Designing a nanobody against barstar

The surface of barstar that this nanobody covered was largely helical, with exposed aromatic rings lying between acidic side chains and a few strands alongside. Barstar is the bacterial inhibitor of the ribonuclease barnase. Every structure and binding outcome described here was computed, and none was measured.

Target sequence: MTNGSVPFKQVAIDASEIRDWPSFHAVFAKAFGFPDFYGRNMDAWIDSMTDLDDPSAGMSKVHSPPDGIVLVKVLNAKAFSKRCPEQYRALNDCSAFVNWRRLEQGSAPVLALSYHE

Starting nanobody: QVQLVESGGGLVQAGGSLRLSCTASGRTSDTVIVAWFRQAPGKERDRVSAITLGTGVTWYHDSVKGRFTISRDNAKNTVYLQMNSLKPEDTAVYYCAAYVYRPRYGGLLTPYWGQGTQVTVSS

Predicted starting complex, target first:
Amino acid sequence: MTNGSVPFKQVAIDASEIRDWPSFHAVFAKAFGFPDFYGRNMDAWIDSMTDLDDPSAGMSKVHSPPDGIVLVKVLNAKAFSKRCPEQYRALNDCSAFVNWRRLEQGSAPVLALSYHE
Amino acid sequence: QVQLVESGGGLVQAGGSLRLSCTASGRTSDTVIVAWFRQAPGKERDRVSAITLGTGVTWYHDSVKGRFTISRDNAKNTVYLQMNSLKPEDTAVYYCAAYVYRPRYGGLLTPYWGQGTQVTVSS
């Protein structure tokens, strides 16, 4: 309901390419254009995603539109959740945490997930 | 539907310690974040700390960093707030909140709240 009028930028994540932690970070770094100094851990992932509305932060080449969000389209999500339960749980938890931390600071949520089997 | 019960509050002298517990019941498997809030008399409810249940990522308000520690025991559906070096300004009703993941909405929703536990720190 709330997303019917919210502008968004869509990014596709082909989760069939994710098999472990290194491939999780490689897939996201490629899709979002994280810089070479990206730490390849979930703390770094959270920091990069928290700044999706700030191109000057230099943490991503993908950015949310003004007053909008980045919609992450997760392809092959059912197989991903069975193959990589740890990475699947982290994606859910840490996406929610990005938005929670922003709301704590008076900022709008920046991120949403859409799972596709 | 998640129900939350806080416990462990009480009266303690400044410099003392308390451990709060937030025990969840009902449909708990979809909860992704548990957070502690506090509300002092005449003030708005403030965030204190939070933890992701699956990954254990923590957050602390600057006023409690180094003194409070949030932790989880998923087997007991319980989140703890260890409060050390307590100060009179920590006096408040402490609430826990559970944030449930709902795939249809793609993100966080309004939390489920506990009823609160009083913490009073005397000088």
């Amino acid at each position: 309901m709330t997303n019917g009028s919210v502008p968004f930028k869509q990014v596709a994540i082909d989760a069939s390419e994710i098999r472990d932690w290194p491939s999780f970070h490689a897939v996201f770094a490629k899709a979002f254009g994280f810089p070479d100094f990206y730490g390849r851990n979930m703390d770094a992932w959270i920091d990069s995603m928290t700044d999706l509305d700030d191109p000057s932060a230099g943490m991503s080449k993908v950015h949310s539109p003004p007053d909008g969000i980045v919609l992450v389209k997760v392809l092959n999500a059912k197989a991903f959740s069975k193959r990589c339960p740890e990475q699947y749980r982290a994606l859910n938890d840490c996406s929610a945490f990005v938005n929670w931390r922003r709301l704590e600071q008076g900022s709008a949520p920046v991120l949403a997930l859409s799972y596709h089997e | 539907q998640v129900q939350l019960v806080e416990s462990g509050g009480g009266l303690v002298q400044a410099g003392g310690s308390l451990r709060l517990s937030c025990t969840a019941s009902g449909r708990t498997s979809d909860t992704v974040i548990v957070a502690w809030f506090r509300q002092a008399p005449g003030k708005e409810r403030d965030r204190v700390s939070a933890i992701t249940l699956g990954t254990g990522v923590t957050w602390y308000h600057d006023s409690v960093k180094g003194r409070f520690t949030i932790s989880r025991d998923n087997a007991k559906n319980t989140v703890y707030l260890q409060m050390n070096s307590l100060k009179p300004e920590d006096t408040a009703v402490y609430y826990c909140a559970a944030y449930v993941y709902r795939p249809r909405y793609g993100g966080l929703l309004t939390p489920y709240w506990g009823q609160g536990t009083q913490v009073t720190v005397s000088s």

Residues are numbered sequentially along each chain, not by an antibody scheme. All mutations were in the binder, and each trial was built on and compared with the baseline, the best design up to that point.

1. With T to V at position 52, predicted affinity sank far below the baseline. This CDR2 threonine had rested against the target's D93 and F97, and the valine variant could not be placed reliably on barstar. The two side chains are nearly the same shape, so the hydroxyl probably mattered beside the aspartate.

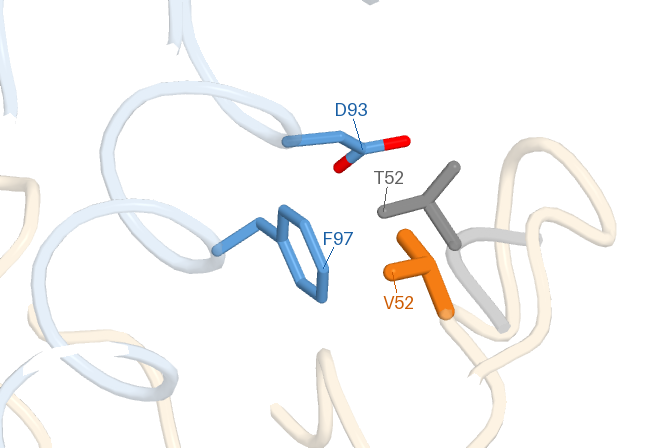
T to V at position 52 near D93 and F97, with the old side chain gray, the new one orange and target residues blue. These views use one predicted model apiece and draw its polar contacts as dashes; the text goes by what most predictions agree on, which may be fewer bonds.

2. Combining I to L at position 33, T to P at position 55 and Y to S at position 99 sharply decreased predicted affinity. I33 had touched the target's A96, F97 and W100, T55 had touched A90 and C94 and hydrogen-bonded through its backbone to D93, and Y99 had stacked against and hydrogen-bonded to W100. No dependable complex emerged. Proline lacks a backbone NH and serine a ring, but no single mutation could be blamed.

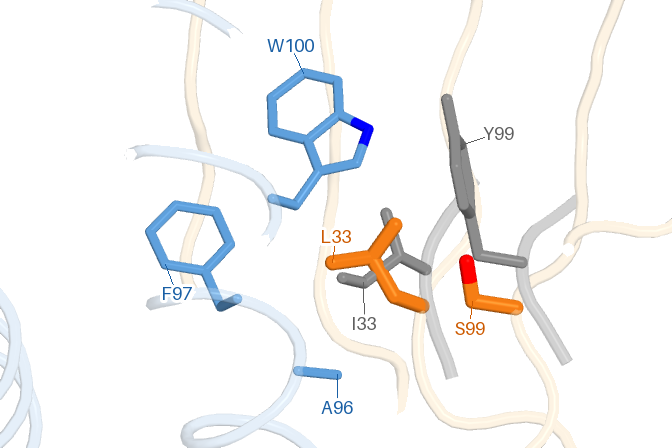
I to L at position 33 and Y to S at position 99, with target residues A96, F97 and W100.

3. T to W at position 52 appeared highly unfavorable to binding in the model, which found no convincing arrangement of the two proteins. The threonine's place against the target's D93 and F97 was probably too tight for an indole.

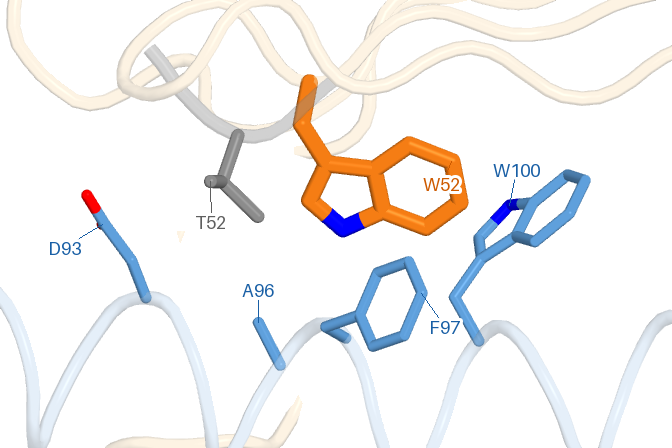
T to W at position 52, with target residues D93, A96, F97 and W100.

4. The binder bearing W to E at position 59 was predicted to underperform the baseline. This CDR2 tryptophan had spanned the target's F97, W100 and E104. Glutamate kept the F97 contact and formed a salt bridge with the target's R101, while binder Y99 gained a hydrogen bond to E104. These polar gains apparently did not repay the lost aromatic surface.

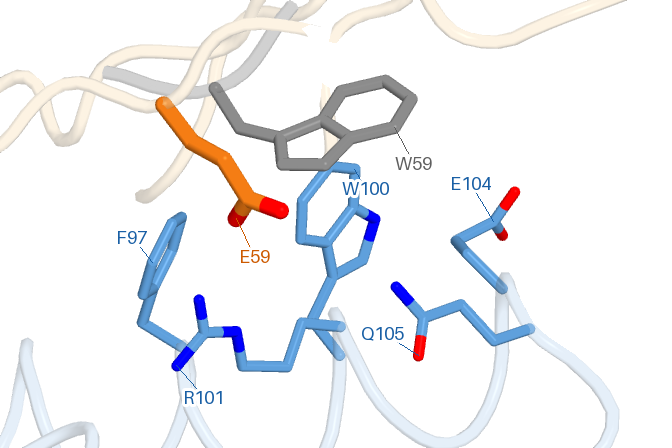
W to E at position 59, with target residues F97, W100, R101, E104 and Q105.

5. Under Y to R at position 99, computed affinity went down steeply. The CDR3 tyrosine had offered the target's W100 both a ring and a hydrogen bond, and with arginine the binding geometry became uncertain. Arginine can stack on tryptophan, but this site seemed to need the rigid aromatic side chain.

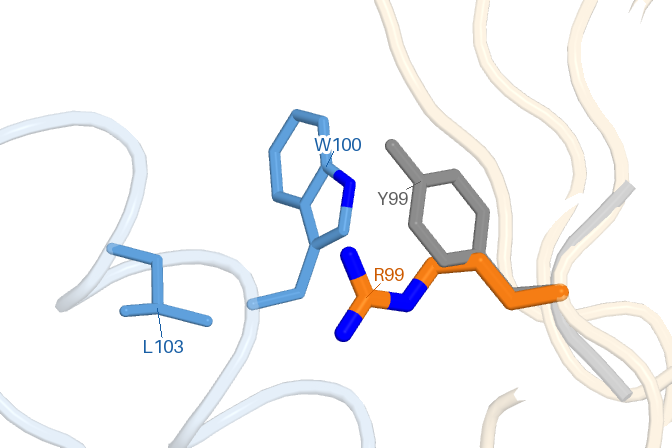
Y to R at position 99, with the variant laid onto the earlier design's pose beside target residues W100 and L103.

6. With G to S at position 54, T to V at position 55 and V to I at position 57, predicted affinity rose far above the baseline, and all three were carried forward. Positions 54 and 55 kept their backbone hydrogen bonds to the target's D93, and both now touched R89. V55 also lay against A90 and D93, losing C94, while I57 kept F97 but lost I46. Elsewhere, binder T52 gained a hydrogen bond to D93, V32 reached A96, and R47 hydrogen-bonded to the backbone of E104. CDR2 seemed better seated, though the credit could not be divided among the mutations.

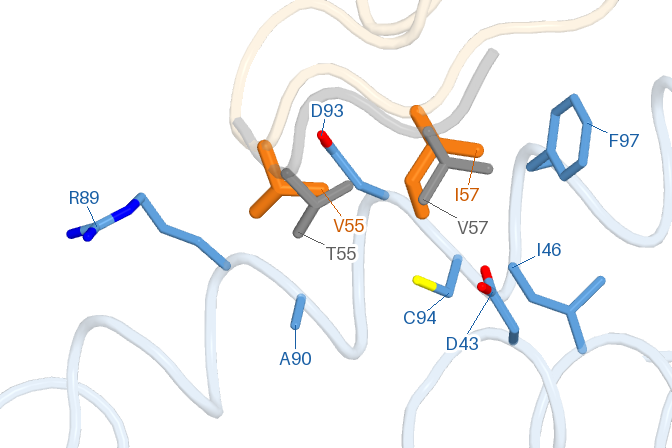
T to V at position 55 and V to I at position 57, with target residues including I46, R89, A90, D93 and F97.

7. A variant with I to V at position 57, Y to Q at position 99 and P to L at position 103 had greatly decreased predicted affinity. The original residues had engaged the target's F97, W100 and L113, respectively, and the variant had no trustworthy docked structure. Losing the tyrosine was a plausible cause, given trial 5, but it was not isolated here.

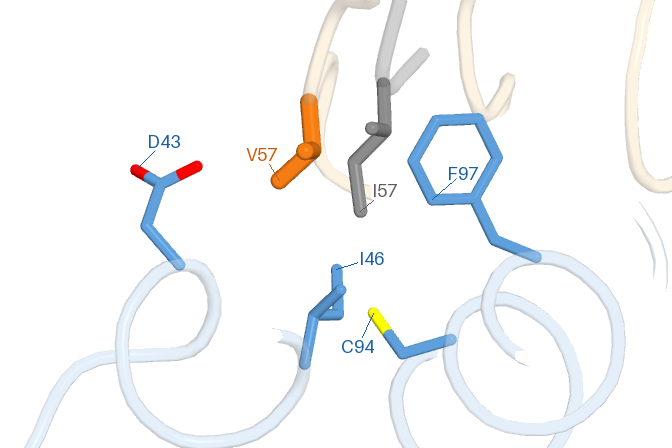
I to V at position 57, with target residues D43, I46, C94 and F97.

8. P to S at position 103 appeared favorable to predicted binding and entered the baseline. The CDR3 proline had leaned on the target's L113, with a hydrogen bond between their backbones. Serine made no lasting contact, and binder Y101 also lost its contact with A96. These losses did not explain the gain; perhaps the loop settled more comfortably without proline's constraint.

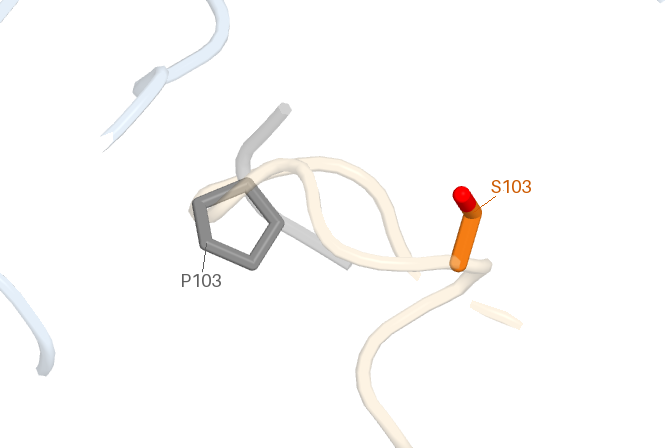
P to S at position 103, with the old binder laid onto the new pose and no target residue close enough to draw.

9. The binder bearing V to E at position 55 was predicted to underperform the baseline badly. Valine had nestled against the target's R89, A90 and D93, whereas the glutamate variant found no well-defined position on barstar. Although R89 offered a possible partner, a carboxylate crowded next to D93 was probably costly.

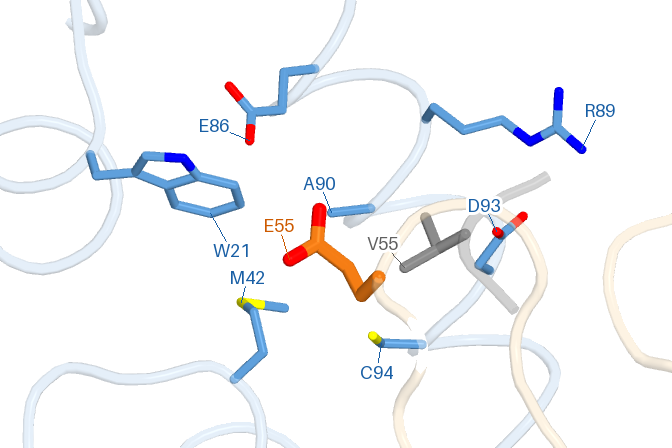
V to E at position 55, with target residues including E86, R89, A90, D93 and C94.

10. Under A to L at position 50, computed affinity went down. This CDR2 alanine had touched the target's W100, and leucine reached F97 as well. Binder Y99 picked up a hydrogen bond to W100 and a contact with the target's L103, but binder T52 and I57 both lost F97. The larger side chain seemed to win its contact at its neighbors' expense.

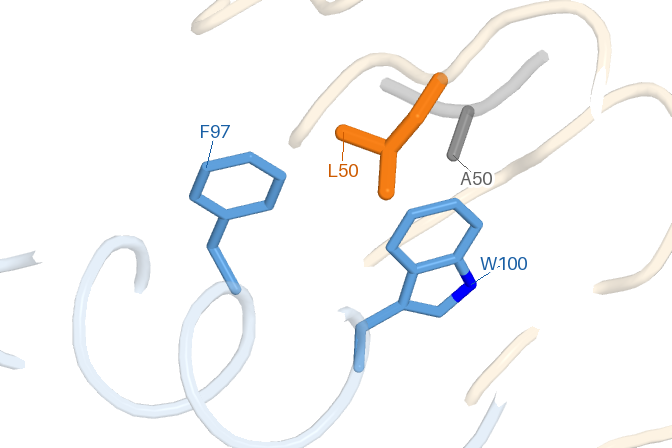
A to L at position 50, with target residues F97 and W100.

11. With Y to T at position 101, predicted affinity rose above the baseline, and the mutation was kept. This CDR3 tyrosine had only grazed the target's N92, and threonine made no persistent contact. No new interaction accounted for the gain, though shedding a bulky, little-used ring may have suited the loop.

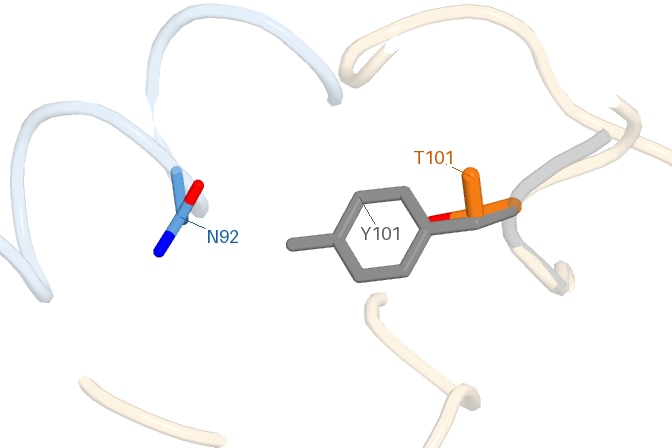
Y to T at position 101, with target residue N92.

12. R to S at position 104 left predicted affinity about level with the baseline and was not adopted. Both side chains merely brushed the target's L113, so arginine's length and charge seemed to contribute little at this CDR3 position.

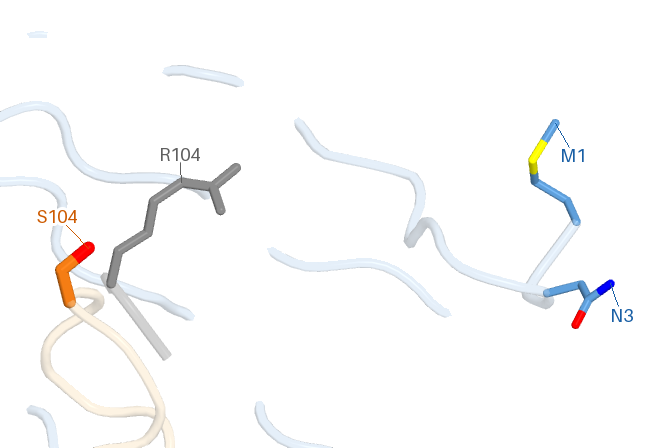
R to S at position 104, with target residues M1 and N3.

13. S to V at position 54 appeared unfavorable to binding in the model. Like serine, valine touched the target's R89 and kept the backbone hydrogen bond to D93, so the contacts did not explain the decline. A branched side chain may have fitted this part of CDR2 less easily.

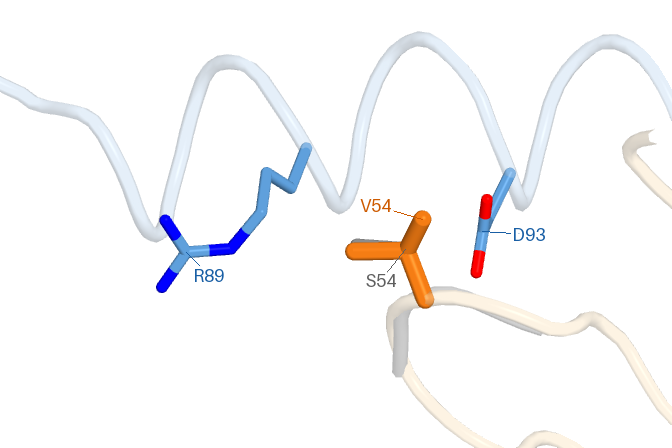
S to V at position 54, with target residues R89 and D93.

14. The binder bearing S to R at position 54 was predicted to underperform the baseline. Arginine preserved serine's interactions and added contact with the target's D93, but formed no salt bridge. Its charge lay near the target's R89, although the similar result with valine suggested that bulk was the shared problem.

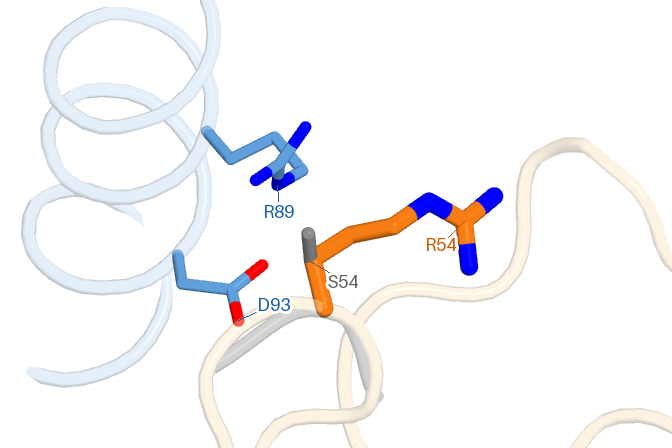
S to R at position 54, with target residues R89 and D93.

15. Under R to I at position 102, computed affinity held roughly steady, and the baseline stayed. Neither residue at this CDR3 position consistently reached barstar. Binder S54 gained a hydrogen bond to the target's R89, without evident benefit.

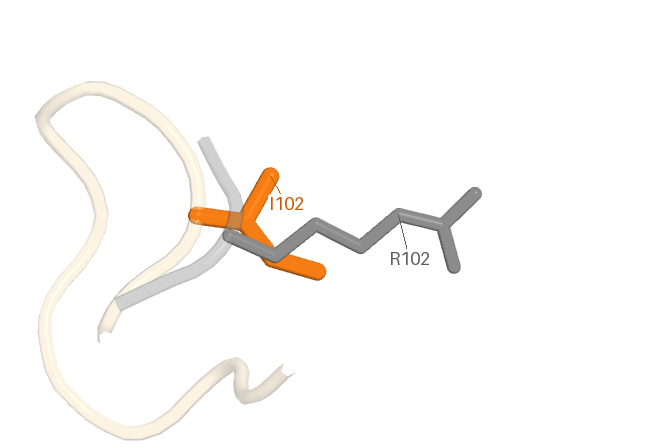
R to I at position 102, with no target residue close enough to draw.

16. With T to R at position 52, predicted affinity sank far below the baseline. Threonine had been hydrogen-bonded to the target's D93 while touching F97, and the arginine variant gave no credible complex. Charge complementarity with the aspartate was apparently no help where a long side chain had so little room.

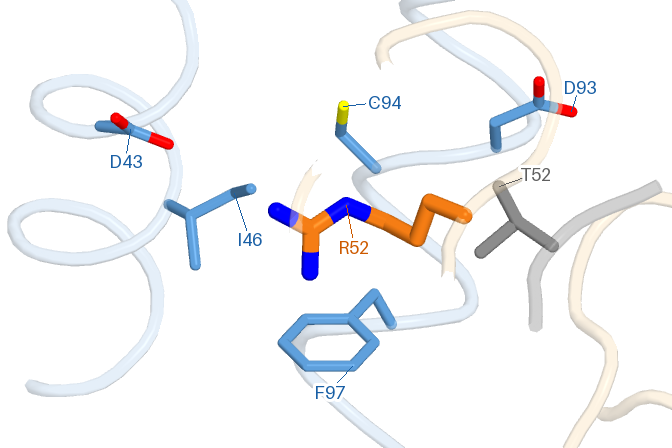
T to R at position 52, with target residues D43, I46, D93, C94 and F97.

17. T to G at position 52 also brought a large decrease in predicted affinity. Glycine lost the hydrogen bond and only skimmed the target's D93 and F97, while binder V55 lost contact with R89. Taken with valine, tryptophan and arginine, this suggested that the site needed both threonine's compact shape and its hydroxyl.

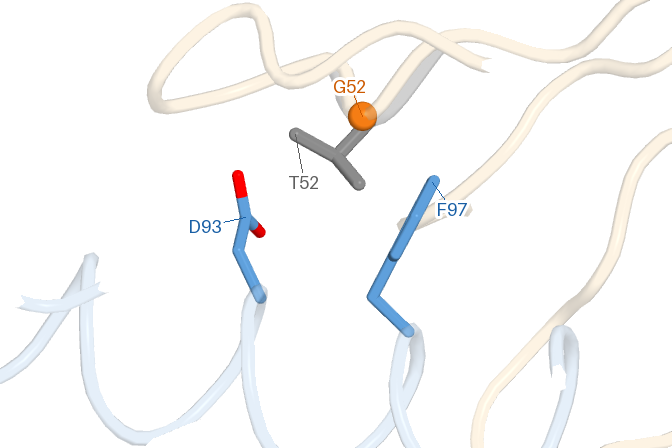
T to G at position 52, with target residues D93 and F97.

18. S to F at position 29 appeared inconsequential for predicted binding and was not retained. This CDR1 position stayed clear of barstar with either residue, leaving the added ring nothing on the target to rest against.

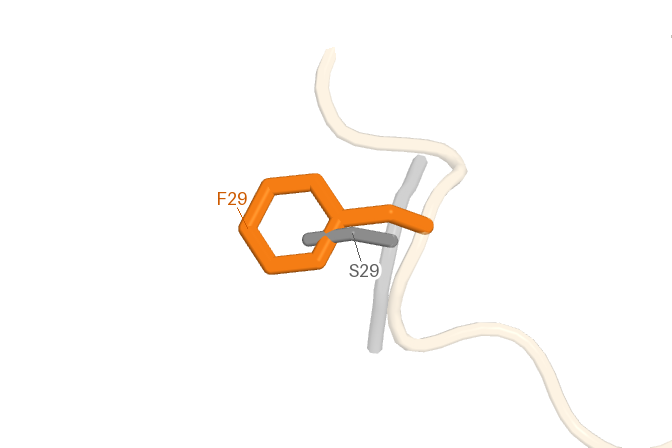
S to F at position 29, with no target residue close enough to draw.

19. The binder bearing S to T at position 54, S to I at position 103 and G to K at position 107 was predicted to underperform the baseline by a wide margin. T54 kept serine's interactions and added packing and a hydrogen bond with the target's D93, and binder I57 reached I46. Position 103 remained off the target. However, K107 lost glycine's backbone hydrogen bond to the target's N99, binder Y105 came away from L71 and S114, and V55 lost R89. CDR3 may have been dislodged, but the mutations were not tested separately.

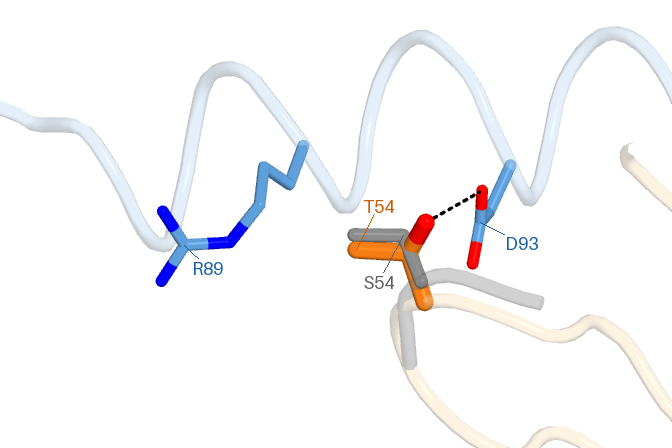
S to T at position 54, with target residues R89 and D93.

The best design overall was that of trial 11, with serine at 54, valine at 55, isoleucine at 57, threonine at 101 and serine at 103. It was predicted to bind far better than the starting nanobody, and its interface was modelled with confidence.

Final nanobody: QVQLVESGGGLVQAGGSLRLSCTASGRTSDTVIVAWFRQAPGKERDRVSAITLSVGITWYHDSVKGRFTISRDNAKNTVYLQMNSLKPEDTAVYYCAAYVTRSRYGGLLTPYWGQGTQVTVSS

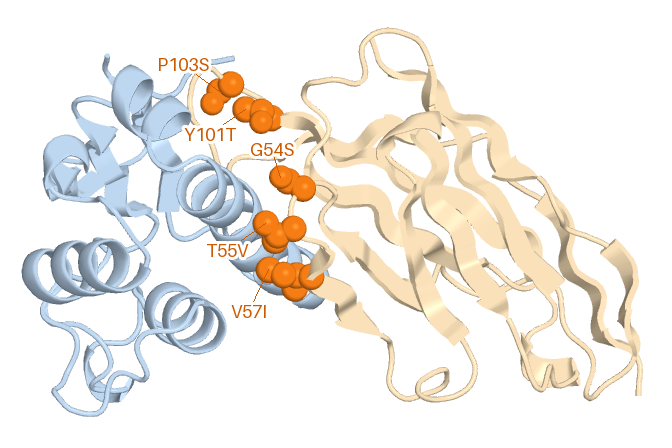
The whole final complex, with barstar pale blue, the binder pale orange and side chains that differ from the start as orange spheres.

The predictions favored a binder that covered barstar's F97 and W100 with closely fitted nonpolar and aromatic side chains. Binder I33 and W59 touched both rings, I57 met F97, and A35, A50, Y99 and L109 surrounded W100, with Y99 also hydrogen-bonding to the target's E104. Aromatics were preferred to the charged residues tried at 59 and 99, and alanine to leucine at 50.

Around the target's D93, the predictions favored compact side chains and hydrogen bonds: threonine at 52, serine at 54 and valine at 55, the latter two bonding through their backbones. Along the target's strands, binder Y105 lay against L71, A112 and S114, G106 paired with the backbone of L113, and L108 touched P109 and A112. G107 hydrogen-bonded to the target's N99, though the individual worth of these CDR3 contacts was untested. Small polar residues were preferred at binder positions 101 and 103, while the substitutions at 29, 102 and 104 mattered little.

On this computed evidence, the things to avoid were replacing T52, adding bulk at 50 or 54, putting an acid at 55, and giving up the rings at 59 or 99, even where the exchange offered a new contact.